# Fitting a nanobody to a helical face of a Paenibacillus ParA family protein

The site on this Paenibacillus ParA family protein poses a problem of mixed chemistry. Its largely helical surface sets hydrophobic side chains among amides and charges, so a binder has to cover the nonpolar patches without leaving buried polar groups unpaired.

Target sequence (possibly a single domain): MSKTTVITIANQKGGTGKTITAYNLAYALSNEGKKVLLVDFDPQGNLSMCFGIEQPDQLAFSMFNVMNAIMSYEPLPPTEEYIHSHGNIDLIPSNIELSVSEINLRDEMGGEKTLASLLEPMKPNYDYIIIDTNPSLGLLTINALAASDSVLIPVKSAAMVCDRINPTAQNHCKSQKTHQSTYQH

Starting nanobody (VHH): EVQLLESGGGLVQPGGSLRLSCAASGRTDSTNAMGWFRQAPGKGREFVATIKWSSGSTYYGDSVKGRFTISRDNSKNTAYLQMNSLRAEDTAVYYCAAMTRVTRPDGRTFFKIYWGQGTQVTVSS

Structure prediction before any mutation:
Amino acid sequence: MSKTTVITIANQKGGTGKTITAYNLAYALSNEGKKVLLVDFDPQGNLSMCFGIEQPDQLAFSMFNVMNAIMSYEPLPPTEEYIHSHGNIDLIPSNIELSVSEINLRDEMGGEKTLASLLEPMKPNYDYIIIDTNPSLGLLTINALAASDSVLIPVKSAAMVCDRINPTAQNHCKSQKTHQSTYQH
Amino acid sequence: EVQLLESGGGLVQPGGSLRLSCAASGRTDSTNAMGWFRQAPGKGREFVATIKWSSGSTYYGDSVKGRFTISRDNSKNTAYLQMNSLRAEDTAVYYCAAMTRVTRPDGRTFFKIYWGQGTQVTVSS
Repeated sequence: MSKTTVITIANQKGGTGKTITAYNLAYALSNEGKKVLLVDFDPQGNLSMCFGIEQPDQLAFSMFNVMNAIMSYEPLPPTEEYIHSHGNIDLIPSNIELSVSEINLRDEMGGEKTLASLLEPMKPNYDYIIIDTNPSLGLLTINALAASDSVLIPVKSAAMVCDRINPTAQNHCKSQKTHQSTYQH
Repeated sequence: EVQLLESGGGLVQPGGSLRLSCAASGRTDSTNAMGWFRQAPGKGREFVATIKWSSGSTYYGDSVKGRFTISRDNSKNTAYLQMNSLRAEDTAVYYCAAMTRVTRPDGRTFFKIYWGQGTQVTVSS
């Protein structure tokens, strides 16, 4: 019985707290002894750069390659080629090439579930999977949501609150969403 | 291997139009999609548009929807980007990209993206 919790970190347009929230949450969970998989699902690769990947666009294997392998019914690369480890935190890095996956997702029946299909066999190895996505890319965002149990939306005016996530709490949006993006947890 | 040659960049006034071309050569029979990306000074590379080679399906970045149109000519292995209603923020180096199927020496097949060298577009009065 899997206990893996999958969380997407999403921003409203133009926000800057998404990647730092994913980074801080991963370290907080790792400090509690949890195994964490970070999924950089933003073509800009900012989370990857936070983990020391200085030129993500030069990676031989990244999120682009594993997504396209699933969609093309090809074998995945060996995990050591695309998973980068930092203690209890593992990372699947991203780069601008991921933007091209959008066109393939449009033509594929069930393409909205591609990320979920990738992550499902990985779940037994992790307590948490955290997906850092850019909502400006339609089907990539849908993939992140379809793979997730909950969504965390950082609130800049309450940055201190965004850094204090209870790892066992389910997301709780200020009920009833009155058109305002709020911290959900 | 695929080689990409962009053309059609230049200086244009706000509100003007340009048409970019990207000719693919080399081993082009496995091309899955072609597209355009751009990079403004001091910024990361931004997605602009793609077209799937077999179906002609298109997808556009939010900042260019309604102003830019991508098209293709399969017989010339060429993609085009028609850029209308240009703005100062469209100033960038525009890169062509092609996604192709590649077979490694060990027999595995994967998709790879080839990049052009870029063509400068400057929108300025």

Both chains are numbered sequentially, not by an antibody scheme. All structures and binding outcomes here are computed, and none has been checked by experiment. Each step makes swaps in the reference, the best nanobody so far, and is compared with it.

At the start, the binder's framework residues F37, F47 and W115 cover target I96 and S99. CDR2 faces the target from E102 to D107, while CDR3 lies over target F64 and V100.

## Step 1: K52→Y + S57→H

These CDR2 swaps are predicted to impair binding severely. In the reference, K52 lies against target I103 and forms a salt bridge with target D107, which also hydrogen-bonds to the binder's S57. The variant cannot be placed reliably. Losing the positive charge or crowding D107 with rings could each be responsible.

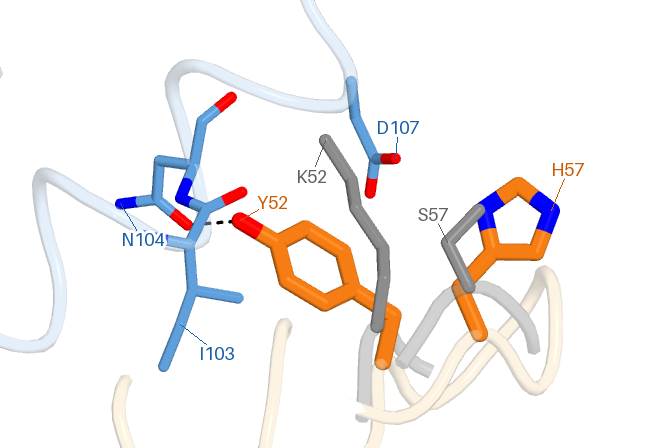
K52→Y + S57→H near target I103, N104 and D107, with old side chains in gray, new ones in orange and target residues in blue. Each close-up shows one of several predicted models, with close polar atoms joined by dashes; the description keeps to bonds found in a majority of the models.

## Step 2: A33→M + K52→H

Computed binding drops sharply. A33, in CDR1, has no stable contact to lose, but mostly neutral histidine is a poor stand-in for the lysine paired with target D107. The longer methionine may also be hard to accommodate. With the complex uncertain, neither explanation can be singled out.

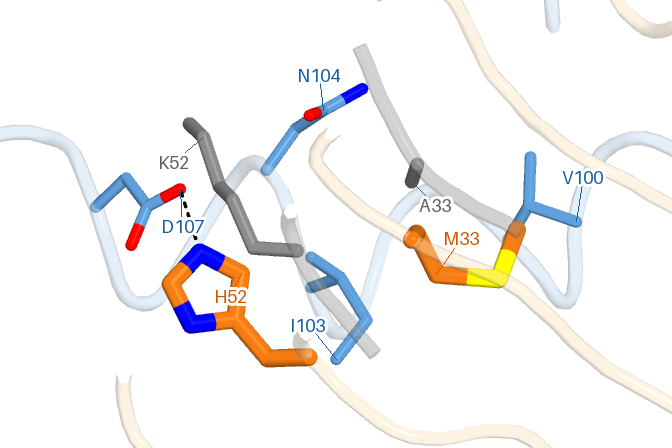
A33→M + K52→H beside target V100, I103, N104 and D107.

## Step 3: F110→H

Predicted binding is essentially unchanged. Neither ring at this CDR3 position makes lasting contact with the target, which probably explains the tolerance. The starting design remains the reference.

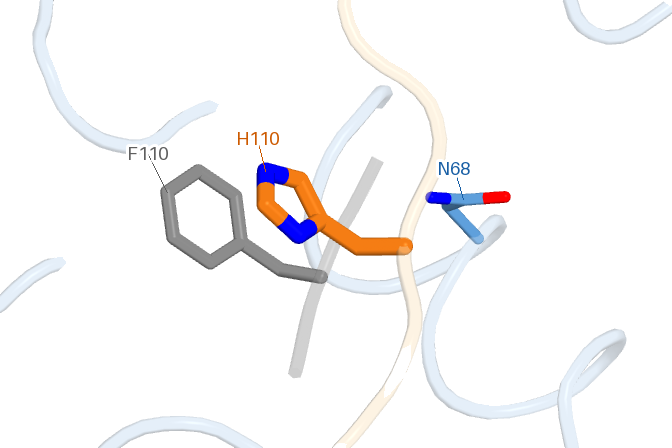
F110→H shown with target N68.

## Step 4: N32→Y

The variant is predicted to bind worse. N32, in CDR1, only grazes target N104, and with tyrosine there the model finds no dependable arrangement. The ring may need more room than the position offers.

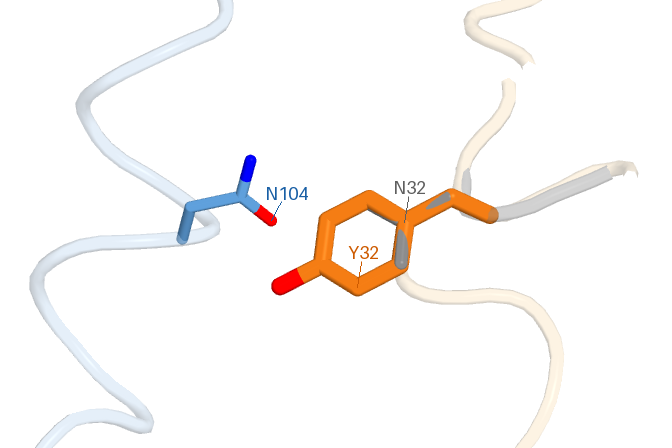
N32→Y near target N104, with the variant laid onto the reference pose.

## Step 5: F111→W + I113→S

This CDR3 pair leaves computed binding about level and is not kept. Tryptophan preserves the phenylalanine's contacts with target F64 and N68 and adds a backbone hydrogen bond to target N65. Serine gives up the isoleucine's contacts with target F64 and V100 but hydrogen-bonds to target E97. The polar gains may offset the lost packing.

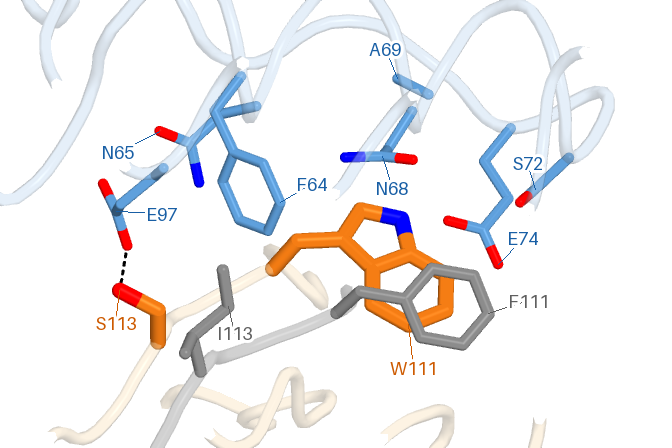
F111→W + I113→S among target F64, N65, N68, A69, S72, E74 and E97.

## Step 6: T109→P + I113→V

By the score, this variant is on a par with the reference, which stays. In CDR3, proline rests against target E74, which threonine only brushes. Valine reaches the same target residues as isoleucine (F64, E97 and V100), so the interface changes little.

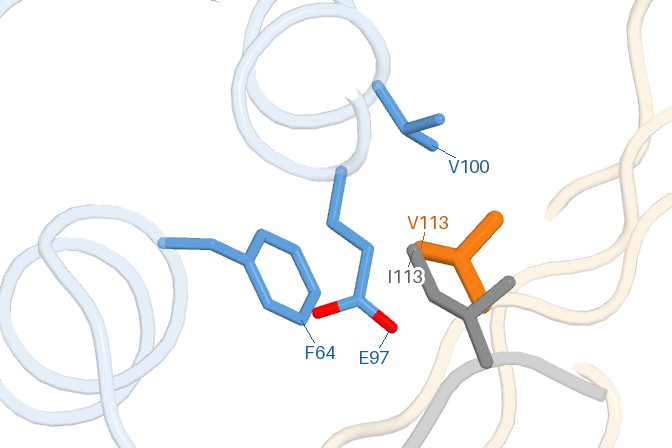
I113→V against target F64, E97 and V100.

## Step 7: K52→A + I113→R

The nanobody is predicted to bind much worse, and its placement becomes unreliable. Alanine cannot make the salt bridge to target D107. Arginine might in principle pair with target E97, but it also brings a long, charged side chain to the hydrophobic target residues F64 and V100. Either swap could do the damage.

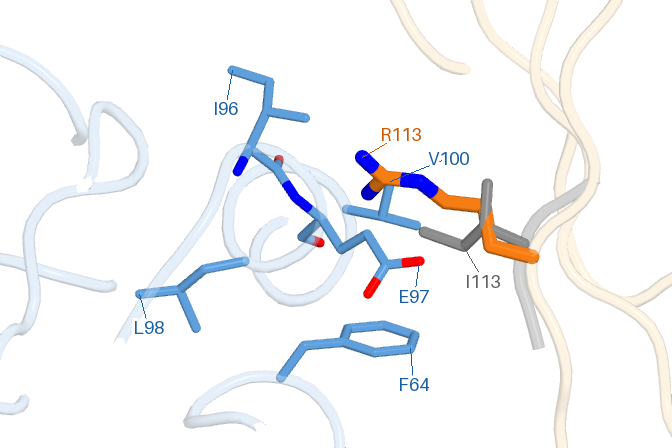
I113→R near target F64, I96, E97, L98 and V100, with the variant laid onto the reference pose.

## Step 8: A33→V + F110→H

Computed binding goes up, and both swaps enter the reference. Valine reaches target V100 and I103, where alanine has no stable contact, and the binder's K52 gains a hydrogen bond to target N104. H110 still has no lasting partner. Since F110→H alone is neutral in step 3, valine is the likely cause, apparently by filling a small hydrophobic gap.

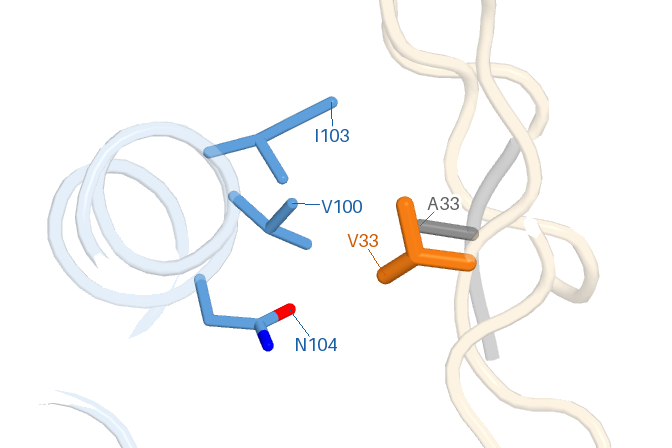
A33→V beside target V100, I103 and N104.

## Step 9: F111→L

This swap is predicted to impair binding. In the current reference, F111 spans target F64, N68 and S72, and its backbone hydrogen-bonds to target N65. Leucine keeps all of this except S72. Together with the tolerated tryptophan in step 5, that suggests the patch suits a broad aromatic ring.

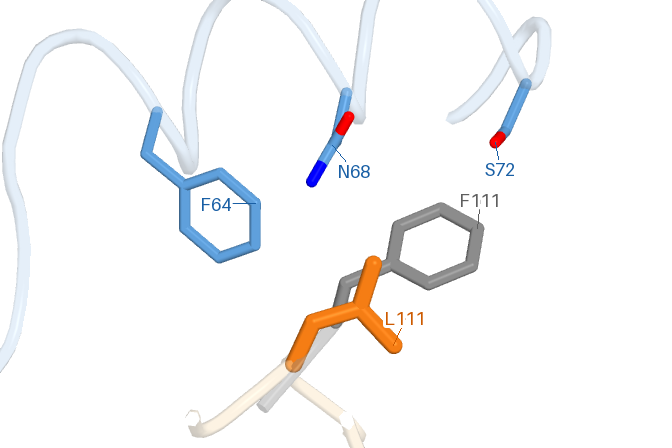
F111→L against target F64, N68 and S72.

## Step 10: R108→S + F111→L

The variant is inferior by the score. In CDR3, serine loses the arginine's hydrogen bond to the backbone of target L76. The nanobody also settles differently, with L111 leaving the target's F64 patch for P43, Q44 and I96. F111→L is already unfavorable alone, so the cost of losing the arginine is unclear.

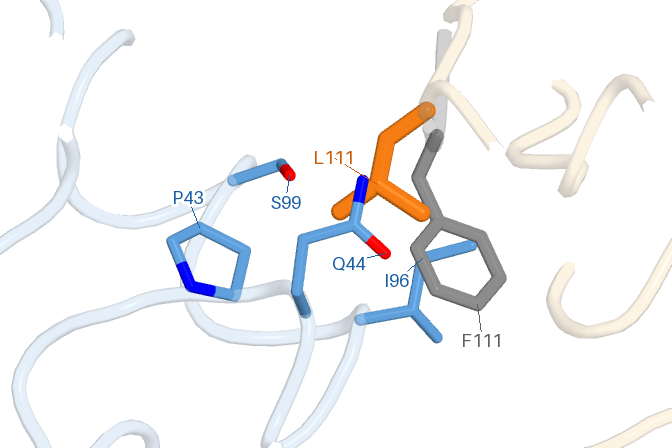
F111→L near target P43, Q44, I96 and S99, with the old binder laid onto the new pose.

## Step 11: S57→R + I113→N

Predicted binding falls steeply, and no trustworthy complex emerges. S57 now only skims target I103 and D107, and arginine adds bulk close to the target's own R106. Asparagine removes hydrophobic contact with target F64 and V100, but serine does so in step 5 with no net penalty, so that loss alone is a doubtful explanation.

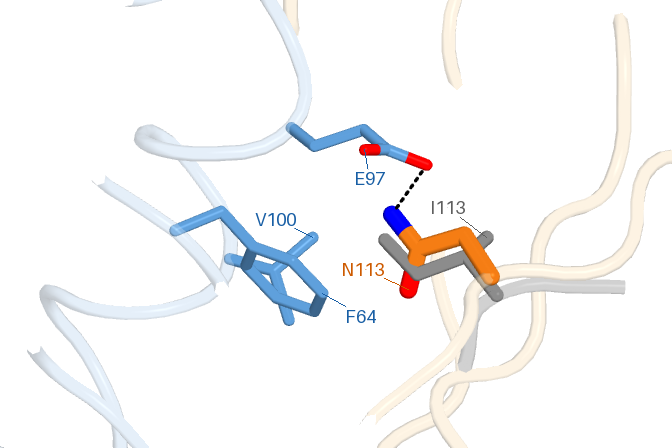
I113→N near target F64, E97 and V100.

## Step 12: V33→Y

Tyrosine here is predicted to bind worse than valine. V33 nestles against target V100 and I103, whereas the variant's position on the target is uncertain. The space probably fits a compact side chain, a reading also consistent with the methionine variant of step 2.

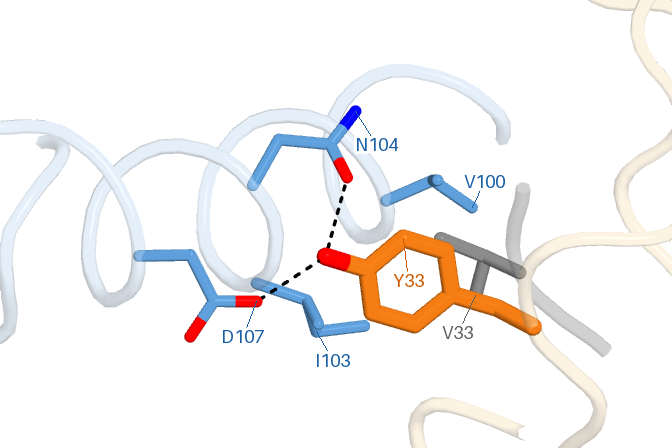
V33→Y beside target V100, I103, N104 and D107.

## Step 13: M99→E

This CDR3 swap is predicted to improve binding greatly and gives the new reference. Methionine touches target F64, N68 and V100. Glutamate lets go of N68, keeps the other contacts and adds a hydrogen bond to target N104. Its methylene groups seem to supply enough packing while its carboxylate satisfies the amide, a benefit even on this acidic face.

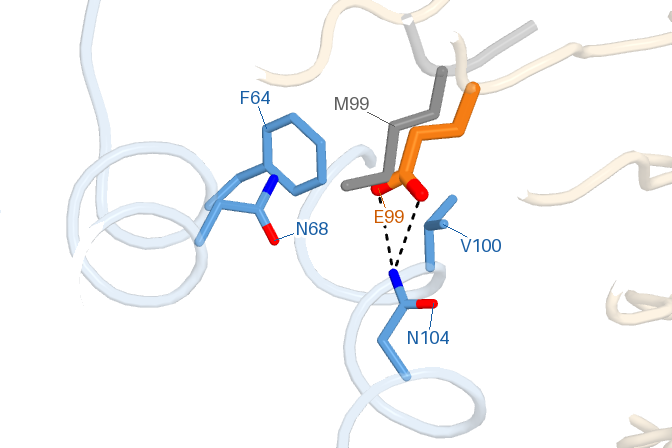
M99→E among target F64, N68, V100 and N104.

## Step 14: S57→Y + E99→L

Computed binding goes down by a wide margin. Tyrosine gains contact with target I103 and R106, which serine hardly reaches or misses. Leucine still meets target F64 and V100 but cannot hydrogen-bond to N104. That loss fits the lesson of step 13, although the tyrosine may contribute too.

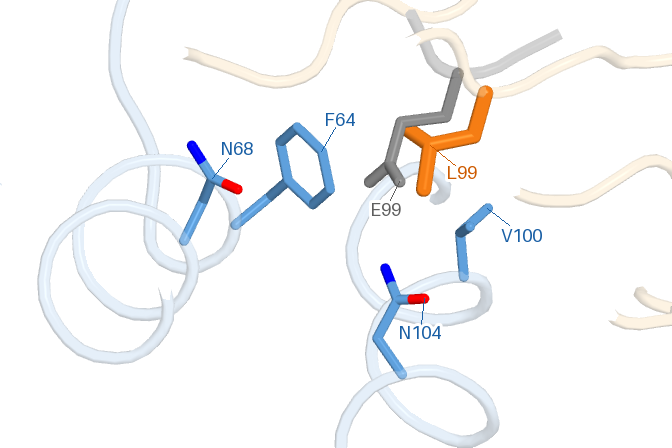
E99→L among target F64, N68, V100 and N104.

## Step 15: T31→I + I113→S

The variant is superior by the score, and both swaps are carried forward. Position 31, in CDR1, has no stable contact before or after. S113 again trades packing against target F64 and V100 for a hydrogen bond to target E97.

The wider interface shifts as well. Binder K52 gains a salt bridge to target E108, binder S57 a hydrogen bond to target R106, and binder R45 contact with target I96. The binder's N32, V33 and F47 lose their links to target N104, V100 and S99, respectively. Neither swap is tested alone, so the gain belongs to the pair.

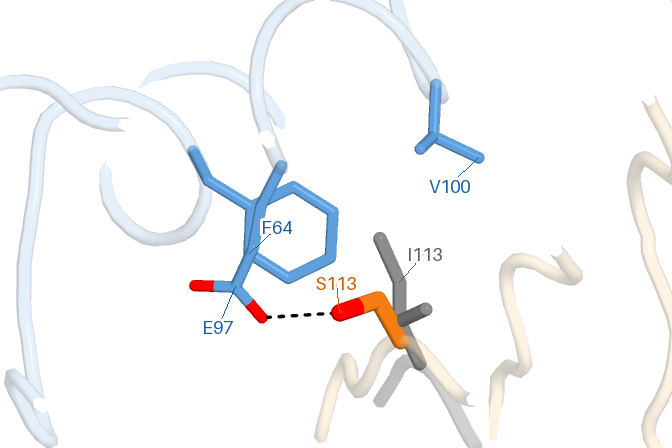
I113→S near target F64, E97 and V100.

## Step 16: T50→V

This CDR2 swap is predicted to impair binding badly. T50 lightly touches target S99, V100 and I103, and the valine variant cannot be placed with confidence. Such faint contacts do not explain so large an effect. The side chains are similar in shape, so the hydroxyl may matter, perhaps within the nanobody itself.

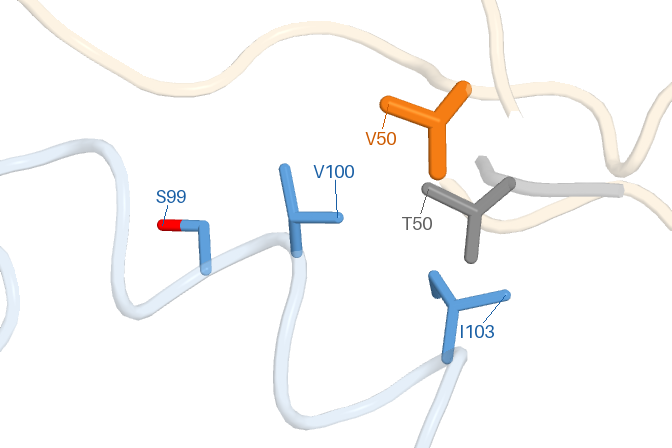
T50→V beside target S99, V100 and I103.

## Step 17: I51→Y + G107→Y

The design is predicted to bind far worse. I51 in CDR2 and G107 in CDR3 just graze target I103 and E74, respectively, and neither tyrosine finds a stable partner. Binder S57 loses its hydrogen bond to target R106, and binder Y59 loses both its packing and its hydrogen bond with target L139. New contacts from binder F47, K52 and S55 to target S99, I103 and D107 do not compensate. The rings may act indirectly, by reshaping the loops.

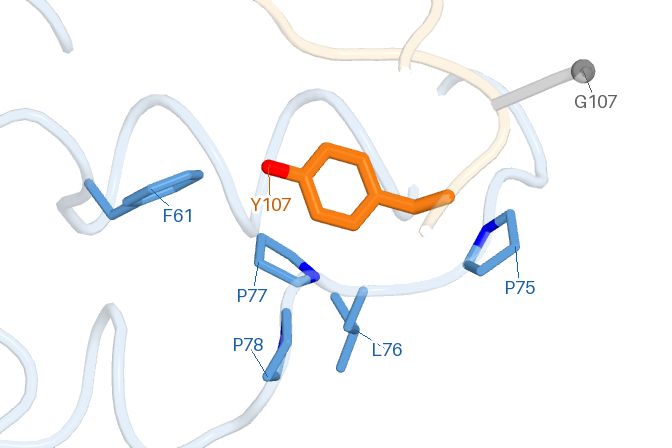
G107→Y near target F61, P75, L76, P77 and P78, with the old binder laid onto the new pose.

## Step 18: K52→I + R101→A

Computed binding plunges, and the complex is no longer well defined. In the reference, binder K52 and R101 (in CDR3) both form salt bridges with target E108, and they hydrogen-bond to target N104 and N68, respectively. The nonpolar replacements can do none of this, which plausibly accounts for the drop.

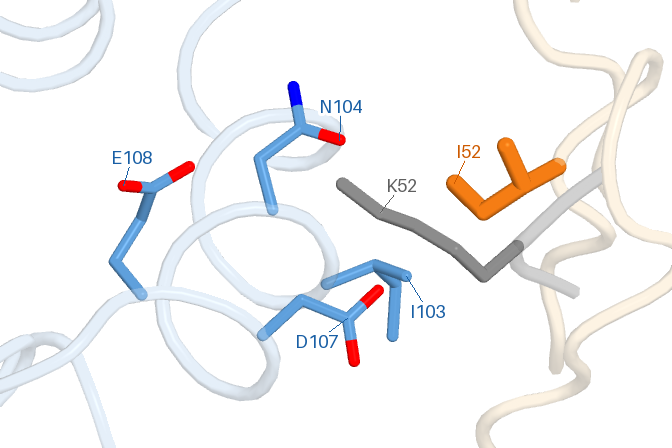
K52→I near target I103, N104, D107 and E108.

## The resulting design

The best design is the reference from step 15, carrying T31→I + A33→V + M99→E + F110→H + I113→S. It is predicted to bind far better than the start, with a confidently modelled interface.

Final sequence: EVQLLESGGGLVQPGGSLRLSCAASGRTDSINVMGWFRQAPGKGREFVATIKWSSGSTYYGDSVKGRFTISRDNSKNTAYLQMNSLRAEDTAVYYCAAETRVTRPDGRTHFKSYWGQGTQVTVSS

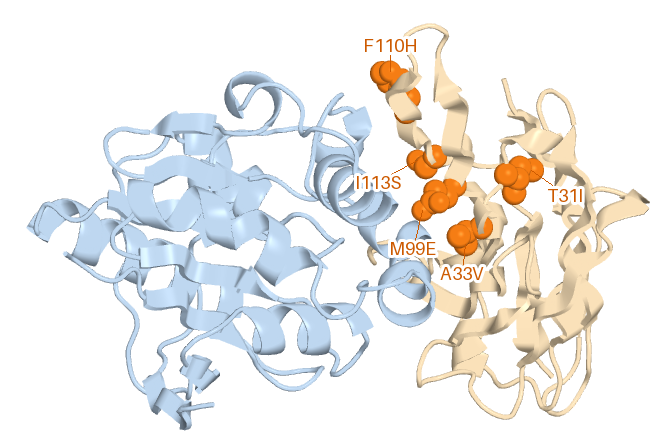
The whole final complex, with the target in pale blue, the binder in pale orange and side chains that differ from the start as orange spheres.

## What this target wants

The predictions favor hydrophobic cover combined with well-placed polar groups. Binder F37 and W115 cover target I96 and V100, and Y59 lies along target E102, I103 and L139, though none of these is varied here. Position 111 favors an aromatic ring over target F64 and N68, and position 33 a compact hydrophobe against target I103.

The clearest predicted gain comes from glutamate at binder position 99, which in the final model touches target F64 and hydrogen-bonds to target S101 and N104. Binder K52 and R101 supply positive charge to target E108. Small hydroxyl side chains complete the interface: binder S57 with target R106 and D107, T109 with target E74, and S113 with target E97. Position 113 also tolerates isoleucine or valine.

The predictions argue against tyrosine at binder position 32 or 33, leucine at 111 and valine at 50. Every variant that replaces K52, enlarges S57 or puts tyrosines at 51 and 107 is also predicted to bind far worse, but these swaps always come in pairs, so their individual costs are unknown.